# Side-chain replacements in a minibinder against a DUF2513 protein

The target is a DUF2513 domain-containing protein from Lachnospiraceae: MKLNPDCIRDILLVVEEIPDINHHWRFDKETVPELLPNYSFDEVMYHIRQCQLNEFFFQASCNITGTCYTISDLSPKGHEFLANIRNDSFYNKVKDIGTELGVQSLKDLTQIALSAASLVIKSHFNLP

The starting binder has 75 residues: MEELFRQIESGTLTREEADEAARELQARARDEEQRQAIRRFIIRLRVFVFFLARGLKREAARLARSLVRELRRIV

Backbone model:
């Protein structure tokens, strides 16, 4: 399935709202339409797995039938990525660069976001 | 949009009402930056309704305060 950055960001935004350490998200055929109705169940589950493989979750597990993901929280890497793409202009630029370069992996998209954030930091400090 | 503020503050928002509010907000987007801000708000609004539907009142109330602030910046 093609990587959809909008789906990635929306998943991370949902997971970020976890109330406390004693709660976790359950993503299944009941909850996905309630939380992420713009995406099919298969698309959401695919992108949750992409986030898990890229270490964006503190803890995540899928049941044996592949019909339910349980997610505890965002990892530090997941929080950092979401924080970078929370800015509207920054997110759109990262997405456009990924499209222009034909990026198909979350690893590469993450690297684009990190590189762009470095340039913004340098600009803020007026570094030559 | 006064109705949406009231529904968030009082915890009376249904999924159907949230979907309608989402459509109205998306139609009001003036530029790409606002469109993205509205998308983020809508995701968080859906989480709010999800908490309400499961009786997670404390969690919904905490989220309601930040949703009201965010909506004011959008409208």

The site has an acidic stretch (target Asp6, Asp10 and Glu17), a hydrophobic patch around Trp25 and Leu35 bordered by Glu34, and a polar area around Asp88. The binder lays its third helix across all three.

All structures and changes in binding here are computed, not measured. Each variant is compared with the reference, the best design so far, which is initially the starting binder.

## 1. R39Y+V47K+L63H

Problem: Should R39Y+V47K+L63H be avoided?

Solution: Yes, predicted binding drops sharply, and the variant has no reliable pose. In the reference, binder Arg39 pairs with target Asp6 and Asp10, Val47 rests against target Val14, Glu17 and Trp25, and Leu63 grazes Glu17. Losing salt bridges while pushing a charge into a partly nonpolar spot is a plausible cause.

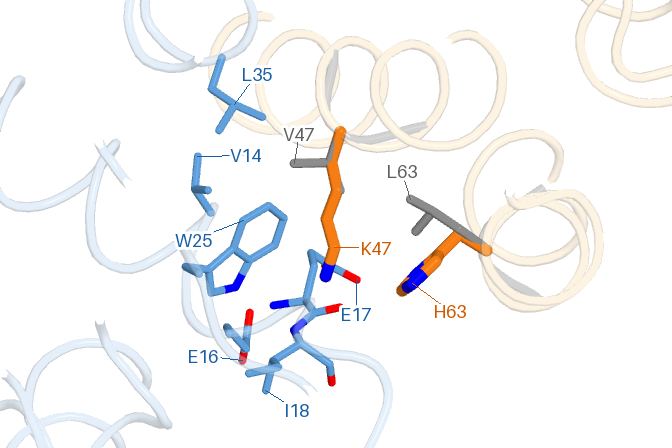
V47K+L63H overlaid on the reference pose, with old side chains gray, new ones orange, and target residues, including Val14, Glu17 and Trp25, blue. In every panel, a dashed line is a polar contact in that particular model; some don't hold up in repeat predictions, and the text doesn't count them.

## 2. Q36Y+R46N+F50W

Problem: Is binding lost with Q36Y+R46N+F50W?

Solution: Yes, predicted binding declines. Binder position 36 trades a hydrogen bond to target Arg9 for contacts with Tyr91, Asn92 and Lys95. Binder position 46 shifts from target Pro37 to Leu35, and Trp50 lacks the phenylalanine's contact with target Thr31. The new contacts apparently fail to compensate.

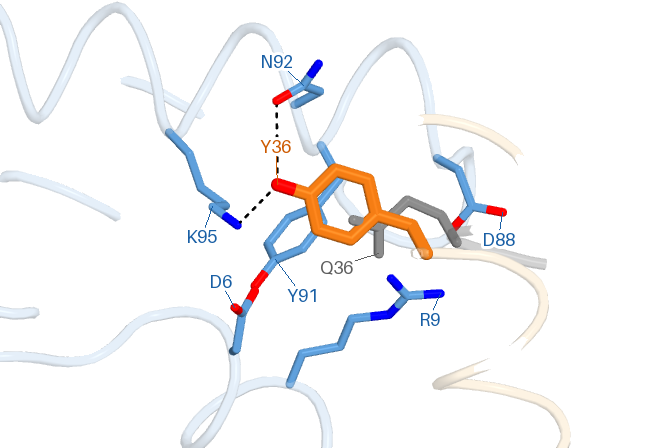
Q36Y near target Arg9, Asp88, Tyr91 and Lys95.

## 3. R54V+L63H

Problem: What is the binding outcome of R54V+L63H?

Solution: A large predicted reduction, with no dependable model of the complex. Valine cannot reproduce the salt bridge from binder Arg54 to target Glu34. Since binder Leu63 hardly meets the target, that bridge is the likelier explanation.

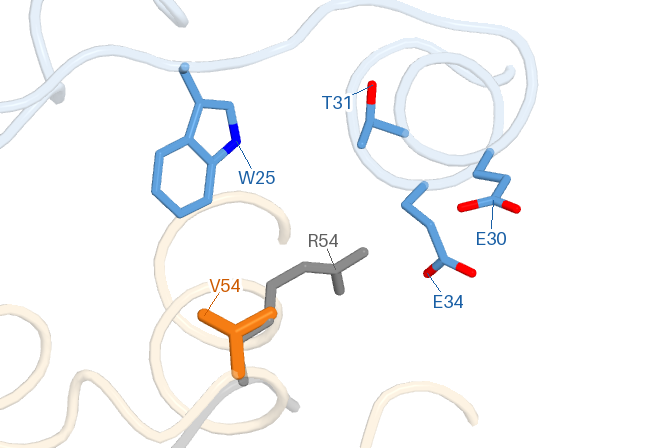
R54V near target Trp25, Thr31 and Glu34.

## 4. R15P+Q36E

Problem: Would you keep the R15P+Q36E variant or drop it?

Solution: Drop it; modelled binding suffers. Binder Arg15 hydrogen-bonds to the backbone of target Pro33 and touches Glu34, whereas proline makes no lasting contact. Binder Glu36 gains salt bridges to target Arg9 and Lys95 but also approaches Asp6, where repulsion may offset them.

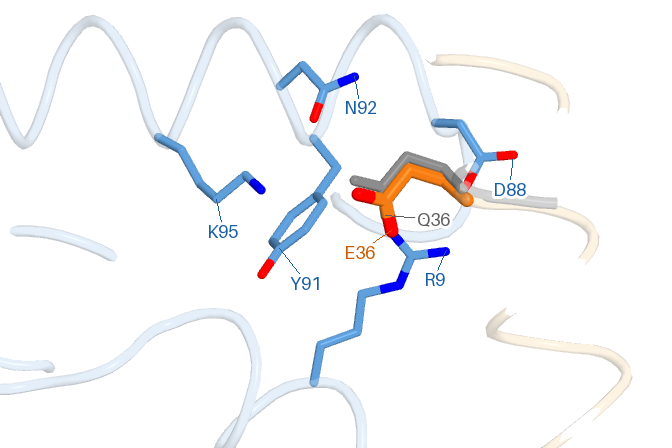
Q36E near target Arg9, Asp88 and Lys95.

## 5. R15V+F50N

Problem: Should R15V+F50N be avoided?

Solution: Yes, computed binding falls steeply, leaving the binder's placement uncertain. In the reference, binder Phe50 nestles among target Trp25, Thr31, Glu34 and Leu35, a surface that small, polar asparagine probably covers poorly. Binder Val15 also lacks arginine's hydrogen-bonding side chain.

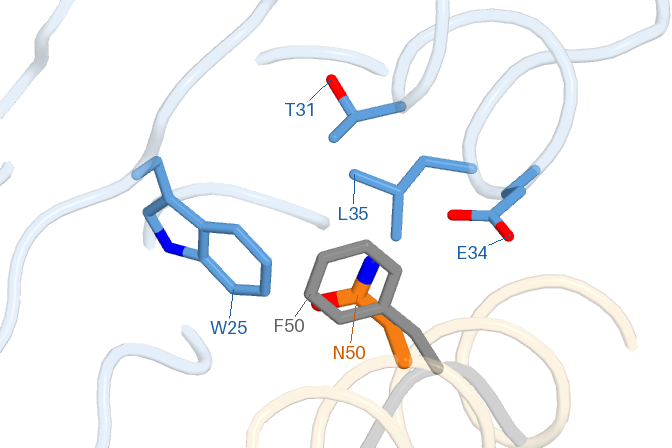
F50N overlaid on the reference pose, near target Trp25, Thr31, Glu34 and Leu35.

## 6. R39Y+I43T+F50L

Problem: Is binding lost with R39Y+I43T+F50L?

Solution: Yes, predicted binding declines greatly, and no convincing pose emerges. The binder loses the charge facing target Asp6 and Asp10, the isoleucine against Asp10 and Leu13, and the ring against Trp25. Any of these losses could contribute.

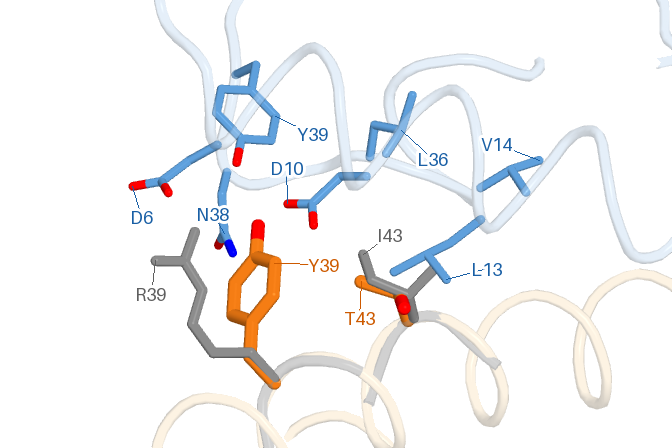
R39Y+I43T overlaid on the reference pose, near target Asp6, Asp10 and Leu13.

## 7. R15H+R46Q+R54Q

Problem: What does R15H+R46Q+R54Q do to binding?

Solution: It causes a large predicted reduction, with no trustworthy pose. The three binder arginines normally meet target Pro33, Glu34 and Pro37. Shorter, largely uncharged side chains may lack both the reach and the attraction to this acidic target.

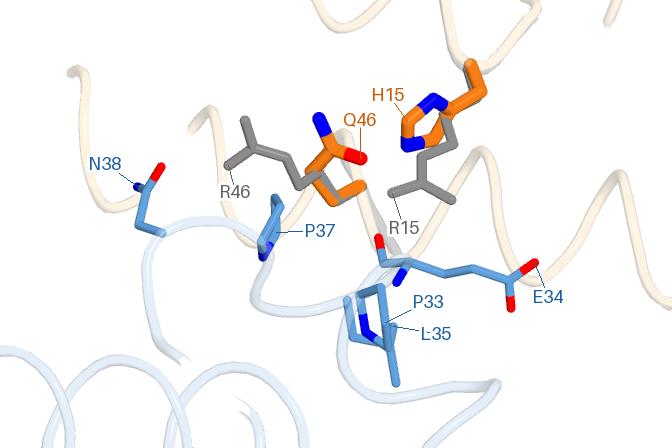
R15H+R46Q overlaid on the reference pose, near target Pro33, Glu34 and Pro37.

## 8. R15A+V47Y

Problem: Would you keep the R15A+V47Y variant or drop it?

Solution: Drop it; predicted binding suffers badly, and the binder cannot be placed reliably. Tyrosine may be too bulky for the space binder Val47 fills beside target Val14, Glu17 and Trp25. Alanine also removes the hydrogen bond from binder Arg15 to target Pro33.

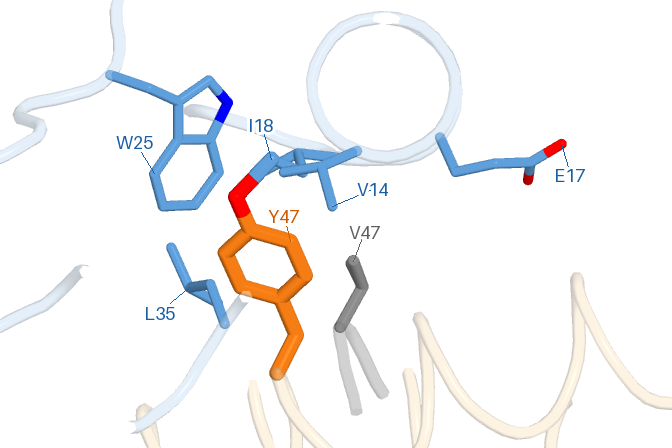
V47Y near target Val14, Glu17 and Trp25.

## 9. E33Q+I43V+R54M

Problem: Should E33Q+I43V+R54M be avoided?

Solution: Yes, binding is expected to drop sharply. Binder position 33 still only brushes the target, and Val43 keeps target Asp10 but loses Leu13. Binder Met54 makes no lasting contact, so the missing salt bridge to target Glu34 is a suspect, as in variant 3.

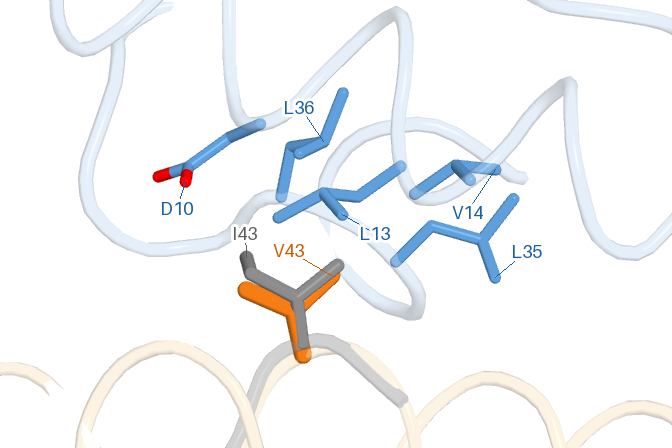
I43V near target Asp10, Leu13 and Val14.

## 10. E33D+I43V

Problem: Is binding lost with E33D+I43V?

Solution: No, a large gain is predicted, and this variant becomes the reference. Where binder Glu33 skimmed target Asp88, the shorter Asp33 sits against target Ser89 and hydrogen-bonds to Asn92. The binder backbone adds hydrogen bonds to target Asn92 and Arg9, although binder Glu59 loses its bond to target His23.

Binder Val43 again touches only target Asp10. Because variant 9 shares I43V, the contrast points to positions 33 and 54, and suggests that the new hydrogen bonds help.

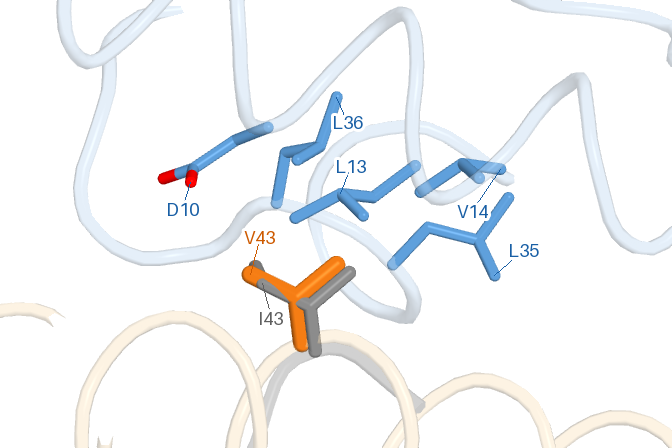
I43V with target Asp10, Leu13 and Leu35.

## 11. D33S+F50W+E59Q

Problem: What is the binding outcome of D33S+F50W+E59Q?

Solution: A predicted reduction. Binder Ser33 gives up target Ser89 and Asn92, and the newly acquired backbone hydrogen bonds disappear, which may explain the decline. Binder Trp50 loses target Thr31 but hydrogen-bonds to Glu34, while Gln59 removes a like charge near target Asp20. Those apparent gains do not rescue the variant.

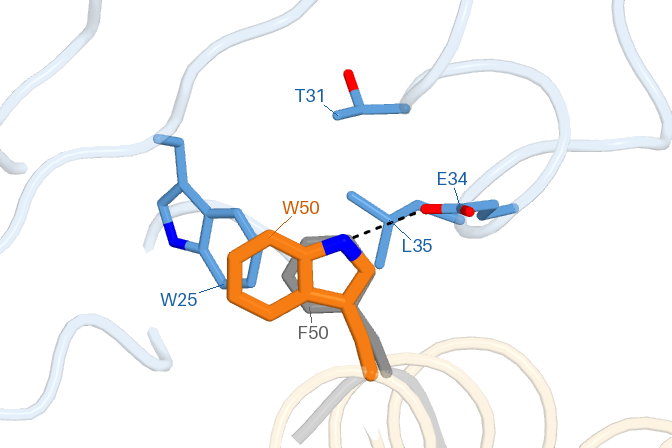
F50W near target Trp25, Thr31, Glu34 and Leu35.

## 12. D19A+F50Y+L56R

Problem: Would you keep the D19A+F50Y+L56R variant or drop it?

Solution: Keep it; predicted binding improves, and all three replacements join the reference. Binder Leu56, in a loop, has no stable partner, but Arg56 pairs with target Asp20, hydrogen-bonds to the Ile18 backbone and lies against His23. This added anchor plausibly helps, though it is not tested alone.

Binder Tyr50 keeps target Trp25 and exchanges its other neighbours for Ile18, toward which binder Val47 also shifts. Binder position 19 stays out of contact.

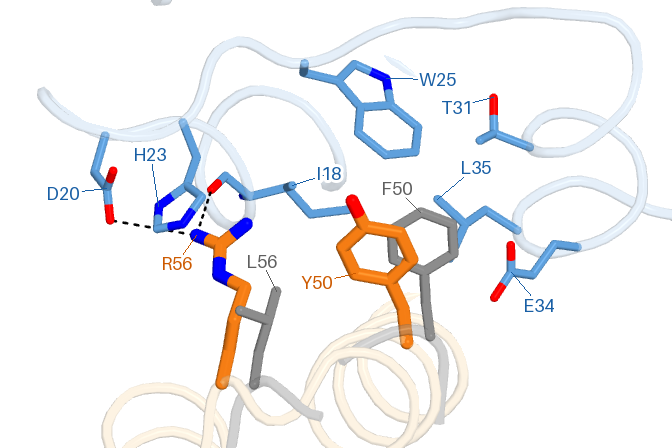
F50Y+L56R near target Ile18, Asp20, His23 and Trp25.

## 13. D33L+R46W+Y50I

Problem: Should D33L+R46W+Y50I be avoided?

Solution: Yes, modelled binding plunges, with no credible pose. Leucine cannot hydrogen-bond to target Asn92 as binder Asp33 does. Tryptophan may crowd target Leu35 and Pro37, where the flexible arginine fits, and isoleucine removes the ring against target Ile18 and Trp25.

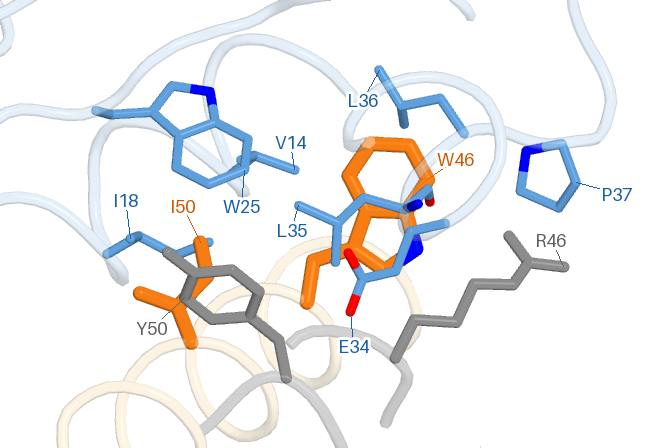
R46W+Y50I overlaid on the reference pose, near target Ile18, Trp25, Leu35 and Pro37.

## 14. Q26E+Q34H+R73E

Problem: Is binding lost with Q26E+Q34H+R73E?

Solution: No, predicted binding is roughly preserved, and the reference stays unchanged. None of the original binder residues engages the target steadily, and among the new ones only Glu26 grazes it, at target Asn38. Their peripheral location probably explains the tolerance.

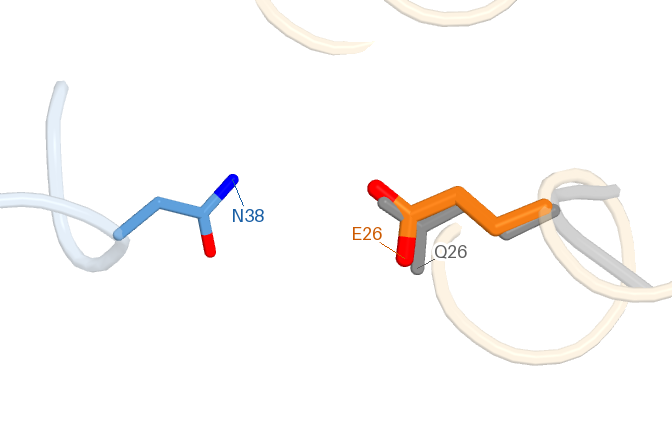
Q26E near target Asn38.

## 15. V49A+R56G+R73E

Problem: What is the binding outcome of V49A+R56G+R73E?

Solution: A computed reduction. Binder Gly56 loses the arginine's contacts with target Ile18, Asp20 and His23, while binder positions 49 and 73 remain off the interface. This supports a role for Arg56, although an indirect effect of the other replacements remains possible.

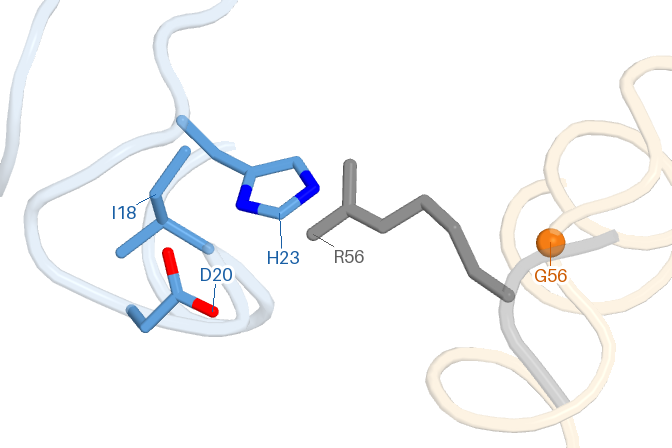
R56G near target Ile18, Asp20 and His23.

## 16. D33H+R44S+V47K

Problem: Would you keep the D33H+R44S+V47K variant or drop it?

Solution: Drop it; predicted binding suffers severely, and the pose is uncertain. Serine cannot keep the salt bridge from binder Arg44 to target Glu17, and histidine may disrupt the link to target Asn92. As in variant 1, lysine may fit poorly in place of binder Val47, which here meets target Glu17 and Ile18.

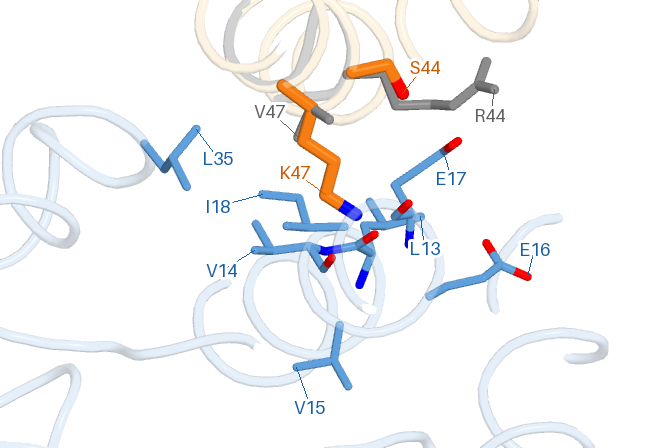
R44S+V47K overlaid on the reference pose, near target Val14, Glu17 and Ile18.

## What this target wants from a binder

The best design is variant 12, which carries D19A+E33D+I43V+F50Y+L56R and is predicted to bind far better than the start: MEELFRQIESGTLTREEAAEAARELQARARDEDQRQAIRRFIVRLRVFVYFLARGRKREAARLARSLVRELRRIV

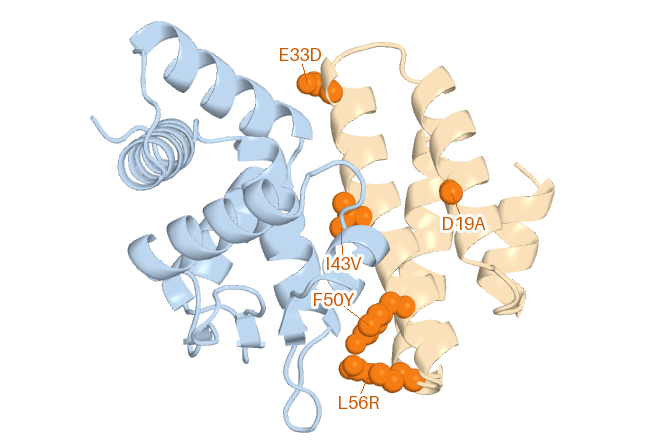
The final complex, with the target pale blue, the binder pale orange and side chains that differ from the start as orange spheres.

The predictions favor a binder whose arginines meet the target's acids: Arg39 with Asp6, Arg40 with Asp88, Arg44 with Glu17, Arg54 with Glu34, and the loop's Arg56 with Asp20. Binder Arg15 and Arg46 add packing around target Glu34, Leu35 and Pro37.

They also favor compact nonpolar side chains at binder positions 43 and 47, and tyrosine or phenylalanine at 50 against target Trp25, with binder Phe51 alongside. At the polar end, they prefer binder Asp33 bonding to target Asn92, and binder Gln36 to target Arg9 and Asp6.

The predictions argue against removing interface arginines, placing lysine or tyrosine at binder position 47, using tryptophan or a nonaromatic residue at 50, and replacing Asp33 or Gln36. Every variant combines replacements, so each preference for a single position remains an inference.